The target was a cyanovirin-N domain-containing protein from Aspergillus.

Target sequence: MALHKTCEHLQIIRRIDTTDLVADARNSSGRRIPNKIRLDDHIGAKDGRLVWGGQNFTHSAGQVFLEQTEHGAIMCAEMNKDGGSANRQELNLSDKIVNFDGQLRVV

Starting nanobody (VHH), numbered sequentially: QVQLVESGGGLVQAGGSLRLSCAASGSDFSFGDMGWYRQAPGKQREVVATSTIGKPPKYADSVKGRFTISRDNDKNTVDLQMNNLKPEDTADYYCRAGQGINEYSYNVYWGQGTQVTVSS

All structures and binding effects described here are computed predictions and should not be taken as experimental results.

## Step 1: N107L

The CDR3 mutation N107L was expected to enhance affinity, and the variant became the best design so far. The starting nanobody had no reliable docked position, whereas the variant adopted one. Leu107 itself only grazed the target's Gln63, so its contacts did not explain the gain.

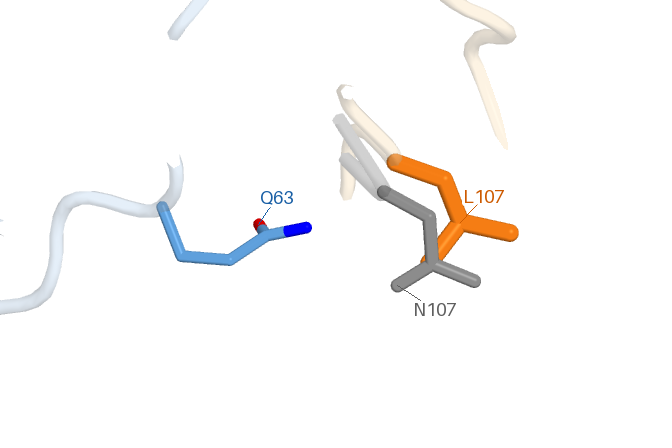
N107L beside target Gln63, with the old side chain gray, the new one orange and target residues blue. Throughout, dashed lines are the polar contacts of just the one model drawn; a bond that most other predictions lack is treated as absent in the text.

## Step 2: Y106G and V108A

Combining Y106G and V108A in CDR3 was strongly disfavored by the calculation. The binder's Tyr106 had packed against target Arg14, Arg15 and Ile16 and hydrogen-bonded to the Ile16 backbone. Its Val108 had lain against target Arg14, Gly62 and Gln63, with a backbone hydrogen bond to Gln63. Shrinking both probably removed too much packing surface, and the variant had no dependable pose.

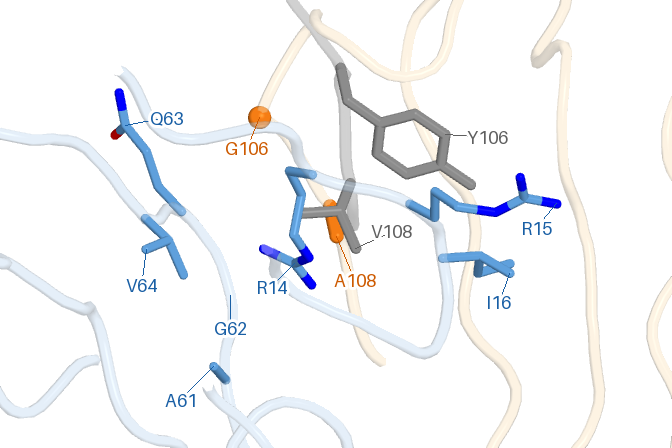
Y106G and V108A near target Arg14 to Ile16 and Ala61 to Val64.

## Step 3: D33A and V108Q

A much weaker binder was predicted for D33A in CDR1 together with V108Q. The binder's Asp33 had rested against target Ile16. Alanine shortened that side chain, while glutamine put a flexible polar group where valine had packed on the target's Gly62–Gln63 strand. Either could have caused the uncertain docking that followed.

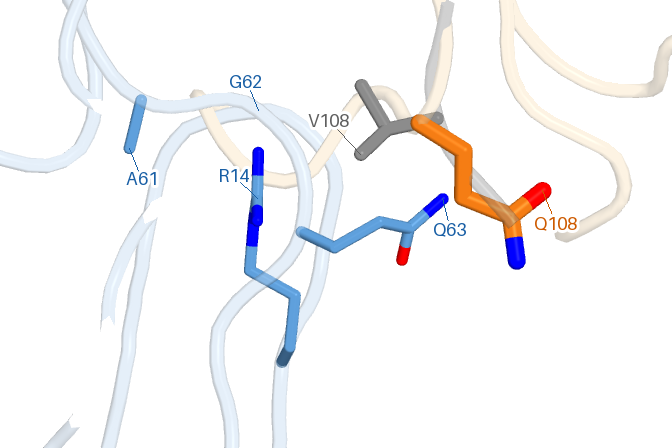
V108Q near target Arg14 and Ala61 to Gln63, with the variant laid onto the earlier design's pose.

## Step 4: Y104K and L107F

The CDR3 pair Y104K and L107F was expected to reduce affinity. The binder's Tyr104 had covered Gln11 and Ile13 on a target strand, a surface that a charged lysine may suit less well than a flat ring. Phenylalanine also added bulk at the marginal contact with target Gln63. The model could not place this variant reliably.

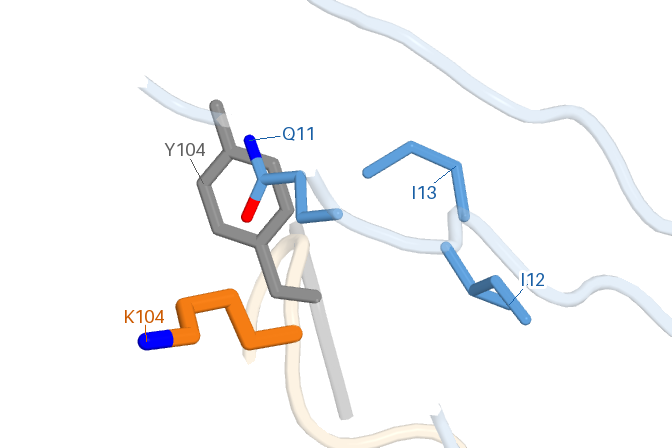
Y104K beside target Gln11, Ile12 and Ile13.

## Step 5: E103Y and Y106H

With E103Y and Y106H in CDR3, predicted affinity fell sharply. The binder's Glu103 had hydrogen-bonded to target Arg15 through its backbone, which tyrosine could in principle also do. The smaller, more polar histidine may have failed to reproduce Tyr106's contacts with target Arg14 to Ile16, but no clear pose remained to show this.

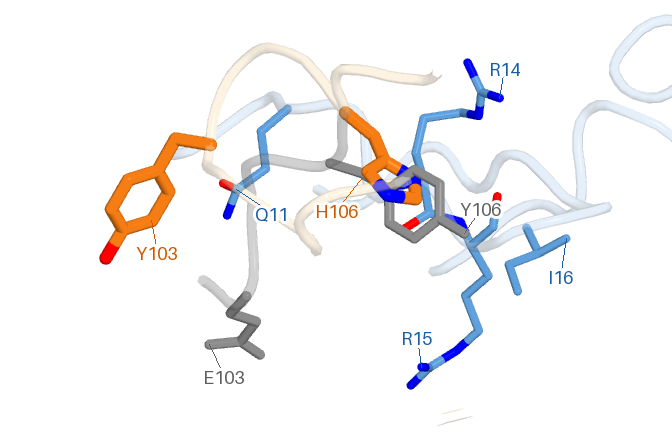
Y106H and E103Y near target Gln11, Arg14, Arg15 and Ile16.

## Step 6: G98L

On its own, the CDR3 mutation G98L was strongly disfavored by the calculation. The binder's Gly98 had just reached target Ile16, and with leucine the docking became uncertain. Given the neighboring residues in this design, there may have been no room for a branched side chain.

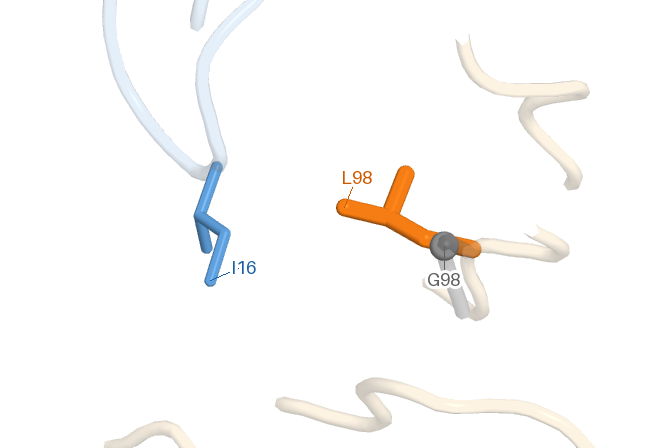
G98L beside target Ile16.

## Step 7: A97I and V108Y

The variant carrying A97I and V108Y in CDR3 was expected to be a far weaker binder. The binder's Ala97 had lightly touched target Ile16, and Val108 had fitted against target Arg14, Gly62 and Gln63. Both replacements were larger, so crowding was a plausible reason why no convincing complex emerged.

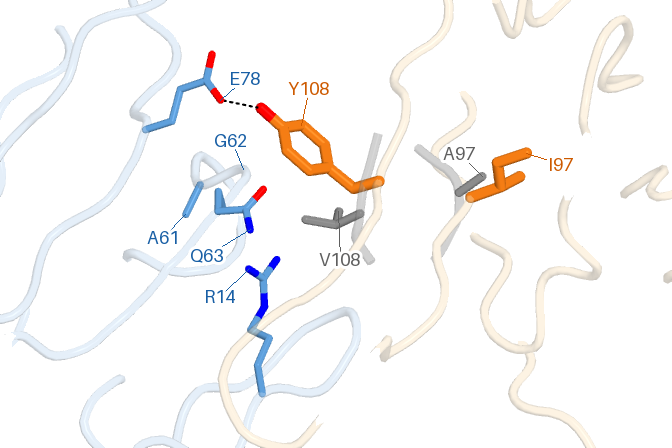
V108Y and A97I, shown with target Arg14, Ala61 to Gln63 and Glu78.

## Step 8: Y104H and L107N

Pairing Y104H with L107N was expected to reduce affinity greatly. Histidine offered target Gln11 and Ile13 a smaller, more polar ring, and the return to asparagine near target Gln63 undid step 1. As at the start, the nanobody lacked a settled pose, and the two effects could not be separated.

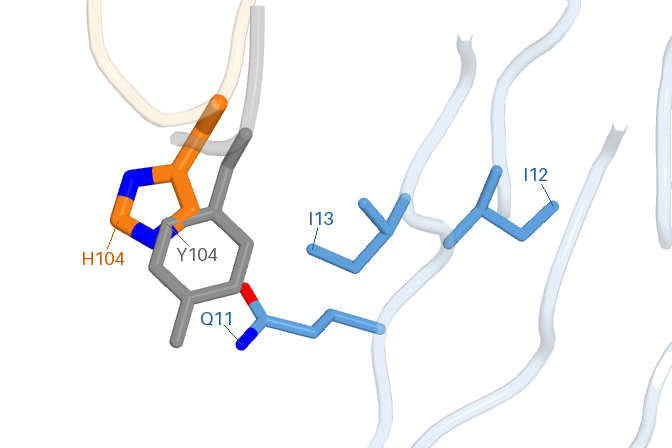
Y104H beside target Gln11, Ile12 and Ile13.

## Step 9: D33E and Y104S

The calculation strongly disfavored D33E with Y104S. Glutamate kept the charge but lengthened the side chain beside target Ile16, while serine removed the ring that had covered target Gln11 and Ile13. Losing that ring seemed the likelier problem, although the variant gave no trustworthy pose to inspect.

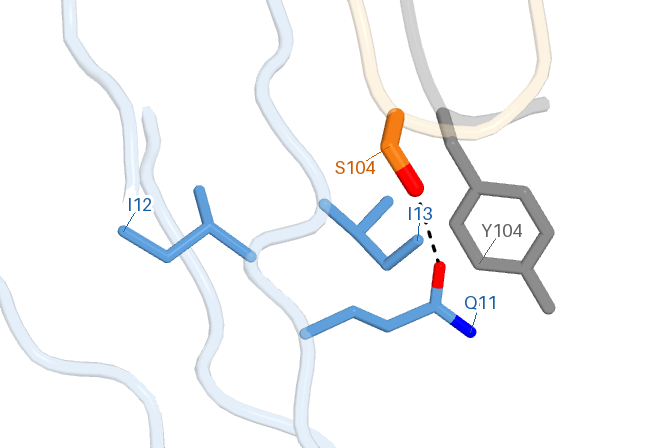
Y104S beside target Gln11, Ile12 and Ile13.

## Step 10: R96K and E103Y

Together, R96K and E103Y in CDR3 were expected to give a stronger binder, and both were carried forward. Lys96 did what arginine had done: it packed on target Ile16, hydrogen-bonded to the backbones of Ile16 and Thr58, and formed a salt bridge with Asp17, while lying near the like charge of Arg14.

Tyr103 traded a backbone hydrogen bond to target Arg15 for packing on target Ile13, and the binder's framework Tyr37 gained contact with target His59. Covering the hydrophobic isoleucine plausibly helped, and the result suggested that histidine had been the liability in step 5.

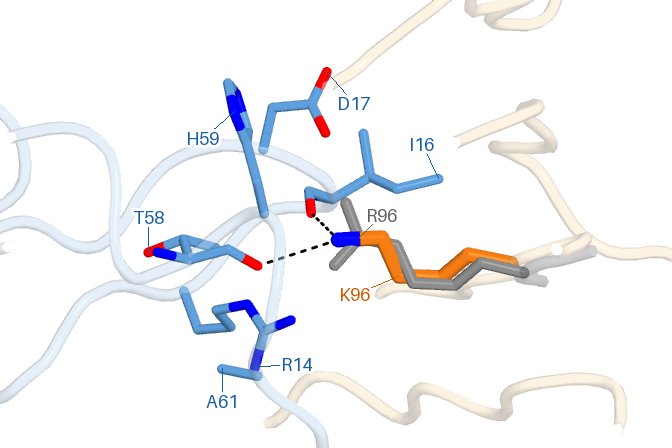
R96K among target Arg14, Ile16, Asp17, Thr58, His59 and Ala61.

## Step 11: V108W

V108W was expected to reduce affinity. Tryptophan kept valine's contacts with target Gly62 and Gln63 and also reached Arg14, Arg15 and Ile16, while the binder's Tyr37 and Thr50 gained contacts with Ile16. However, three binder residues lost packing partners on the target: Tyr37 lost Asp17, Arg45 lost Ser60, and Tyr106 lost Arg14. The large ring apparently made its contacts at its neighbors' expense.

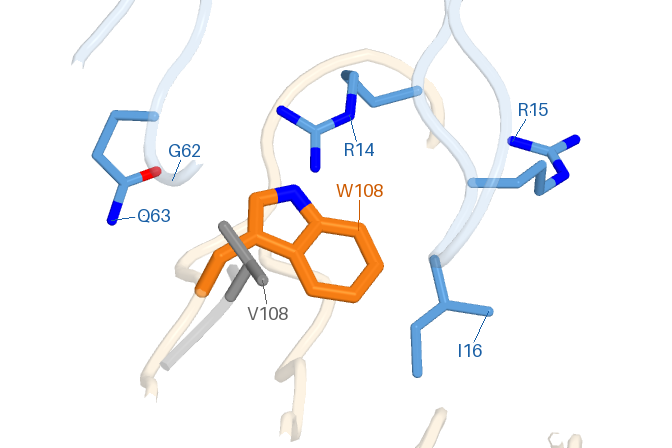
V108W near target Arg14 to Ile16, Gly62 and Gln63.

## Step 12: Y104F and Y106W

The aromatic exchanges Y104F and Y106W were strongly disfavored by the calculation. Phe104 still packed on target Gln11 and Ile13 and added a backbone-to-backbone hydrogen bond with Arg14. Trp106 hydrogen-bonded to the target's Arg14 backbone but gave up both the packing and the hydrogen bond at Ile16, and the binder's Val108 stopped packing on target Gln63. These losses pointed toward the tryptophan without proving it responsible.

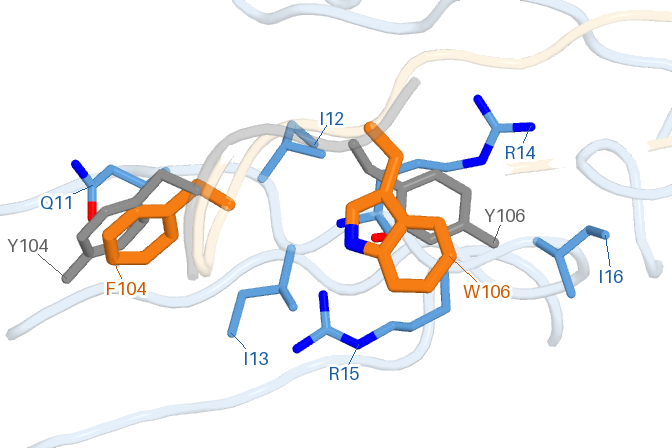
Y106W and Y104F along target Gln11 to Ile16.

## Step 13: Y103F

Y103F was expected to leave affinity essentially unchanged, and tyrosine was retained. Both rings packed on target Ile13, suggesting that the hydroxyl contributed little. The binder's Val108 again lost its packing on target Gln63, here without evident cost.

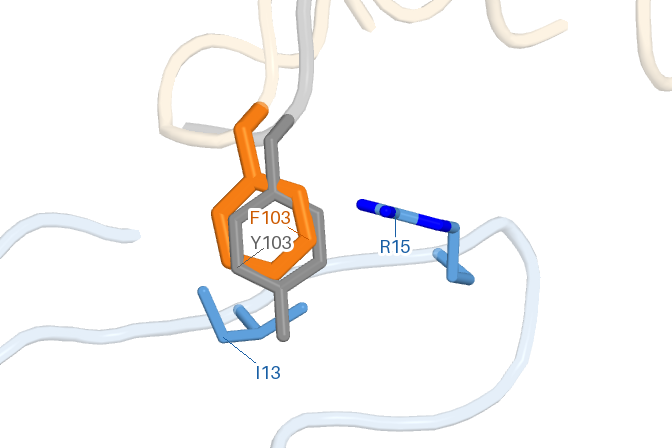
Y103F beside target Ile13 and Arg15.

## Step 14: G35R and Y104E

A far weaker binder was expected from G35R in CDR1 combined with Y104E. Where glycine had only brushed target Ile16, Arg35 packed on Ile16 and Asp17 and formed a salt bridge with the aspartate. Glu104, however, left target Ile13 and scarcely reached Gln11. The binder's Arg45 also lost its packing on target His59 and Ser60, as did Val108 on Gln63. The new charge pair apparently could not offset these losses.

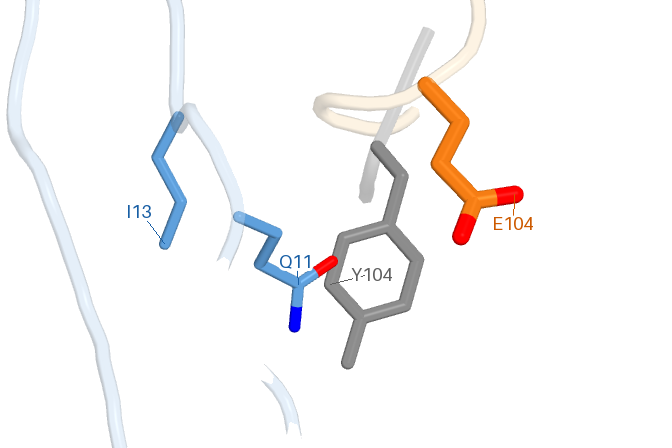
Y104E beside target Gln11 and Ile13.

## Step 15: K96R and Y106G

K96R with Y106G was expected to lower affinity markedly, and the pose became unreliable. Arginine at binder position 96 had earlier made the same contacts as lysine around target Ile16, Asp17 and Thr58. Suspicion therefore fell on Gly106, which, as in step 2, offered no side chain to target Arg14 to Ile16.

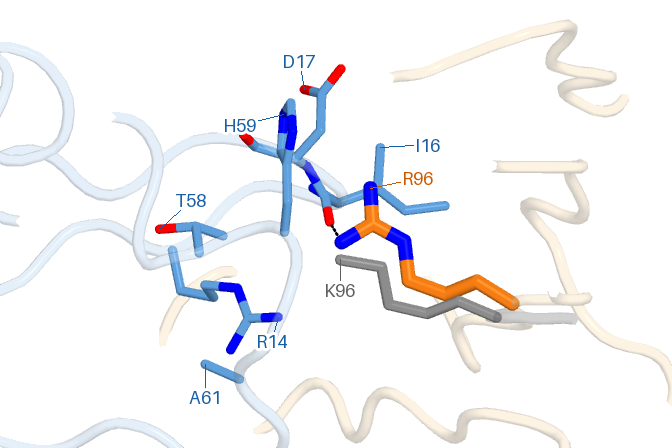
K96R among target Arg14, Ile16, Asp17, Thr58, His59 and Ala61.

## Step 16: G35W

The calculation strongly disfavored G35W alone. The binder's Gly35 had sat at the edge of target Ile16, and tryptophan left no well-defined complex. The flexible arginine had found room in step 14, but a rigid double ring probably could not.

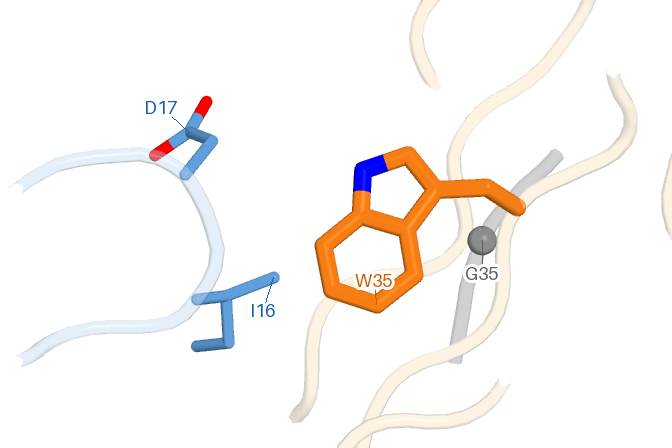
G35W beside target Ile16 and Asp17.

## Step 17: G100R and L107N

The CDR3 mutations G100R and L107N were favored by the calculation and gave the best design so far. The binder's Gly100 had made no consistent target contact, whereas Arg100 hydrogen-bonded to the backbone of target Arg14, a plausible source of the gain. Asn107 grazed target Gln63 just as leucine had, and the binder's Val108 lost its packing there. The leucine from step 1 was thus dispensable in this setting.

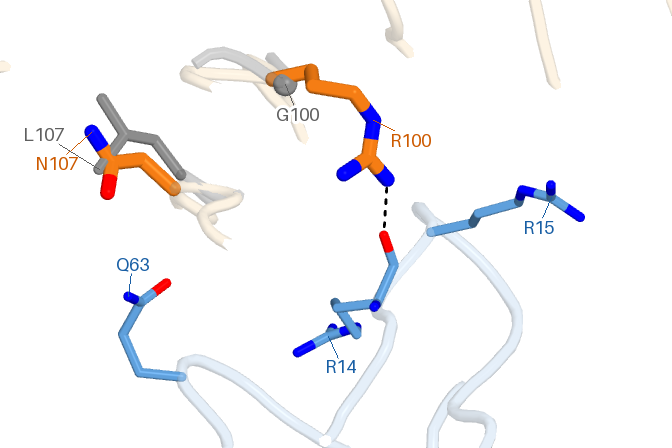
G100R and L107N near target Arg14, Arg15 and Gln63.

## Step 18: K96H and Y103E

Introducing K96H and Y103E was expected to reduce affinity severely. His96 kept the packing and hydrogen bond at target Ile16 but lost the bond to the Thr58 backbone, perhaps because it was shorter than lysine. Glu103 made only slight contact with target Ile13, which the ring had covered. New contacts from binder Tyr37 to target Ile16 and from binder Val108 to target Arg14 did not compensate.

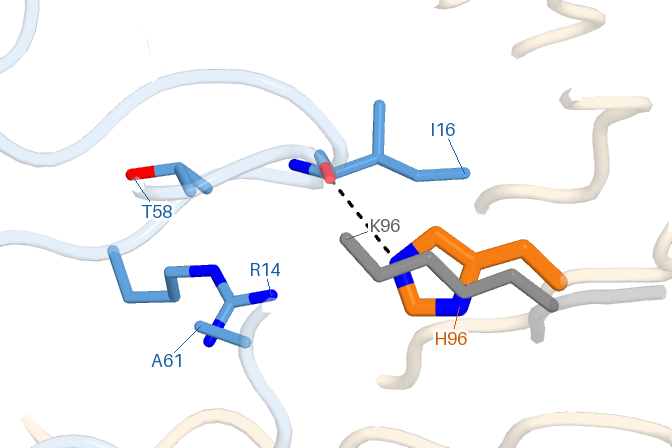
K96H among target Arg14, Ile16, Thr58 and Ala61.

## Step 19: G98L and Y106V

G98L with Y106V was expected to give a stronger binder, and both mutations were kept. Leu98 packed on target Arg15 and Ile16, taking over contacts from Tyr106. Val106 lacked tyrosine's hydrogen bond to target Ile16 but still packed on Arg14, and its backbone hydrogen-bonded to Gln63. The binder's Tyr37 gained a hydrogen bond to the target's Ile16 backbone and Thr50 packed on that residue, while binder Gly42 lost a backbone hydrogen bond to target Asp82.

G98L alone had been strongly disfavored in step 6, so shrinking residue 106 may have made room for the leucine, although the intervening mutations could also have mattered.

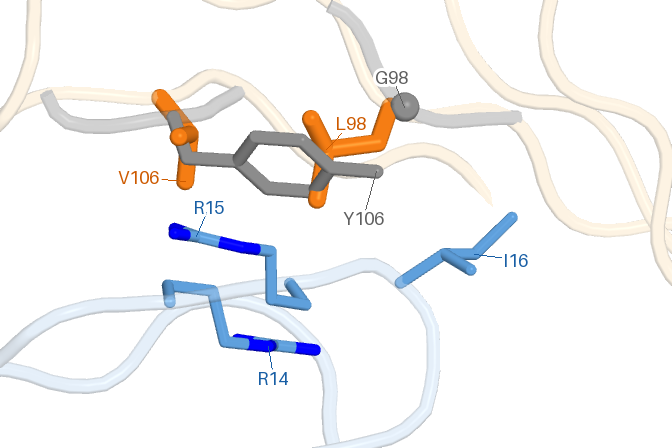
Y106V and G98L beside target Arg14, Arg15 and Ile16.

## What the target wanted

The best design overall came from step 19. It carried R96K, G98L, G100R, E103Y and Y106V, had a confidently modelled interface, and was expected to be a far stronger binder than the start.

Final sequence: QVQLVESGGGLVQAGGSLRLSCAASGSDFSFGDMGWYRQAPGKQREVVATSTIGKPPKYADSVKGRFTISRDNDKNTVDLQMNNLKPEDTADYYCKALQRINYYSVNVYWGQGTQVTVSS

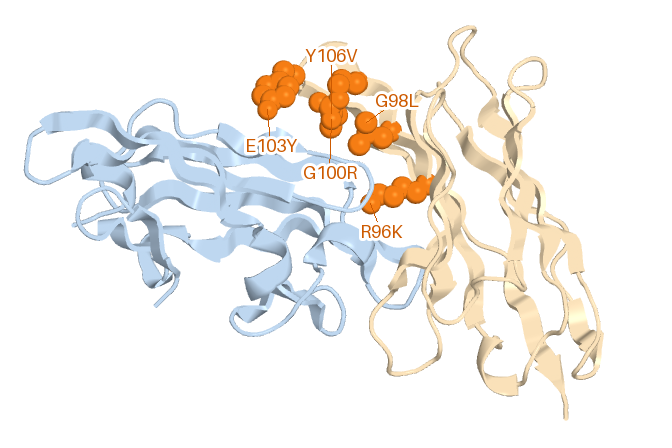
The final complex, with the target pale blue, the binder pale orange and side chains that differ from the start as orange spheres.

The predictions favored a binder that enclosed target Ile16, using Asp33, Thr50, Lys96 and Leu98. Position 96 suited a long, positive side chain able to reach the target's Ile16 and Thr58 backbones, and Arg100 added a bond to the Arg14 backbone. Aromatic rings at binder positions 103 and 104 covered target Ile13, while compact valines at 106 and 108 hydrogen-bonded through their backbones to target Gln63. The binder's framework residues Tyr37, Arg45, Val47 and Trp110, none of them mutated, packed around target His59.

The calculations argued against tryptophan at binder positions 35 and 108, and against leucine at 98 in a design that kept Tyr106. Less certainly, because these came in pairs, they disfavored charged or small polar residues at 104, histidine at 96, and glycine, histidine or tryptophan at 106. Added bulk was favored only where the neighboring side chains appeared to leave room for it.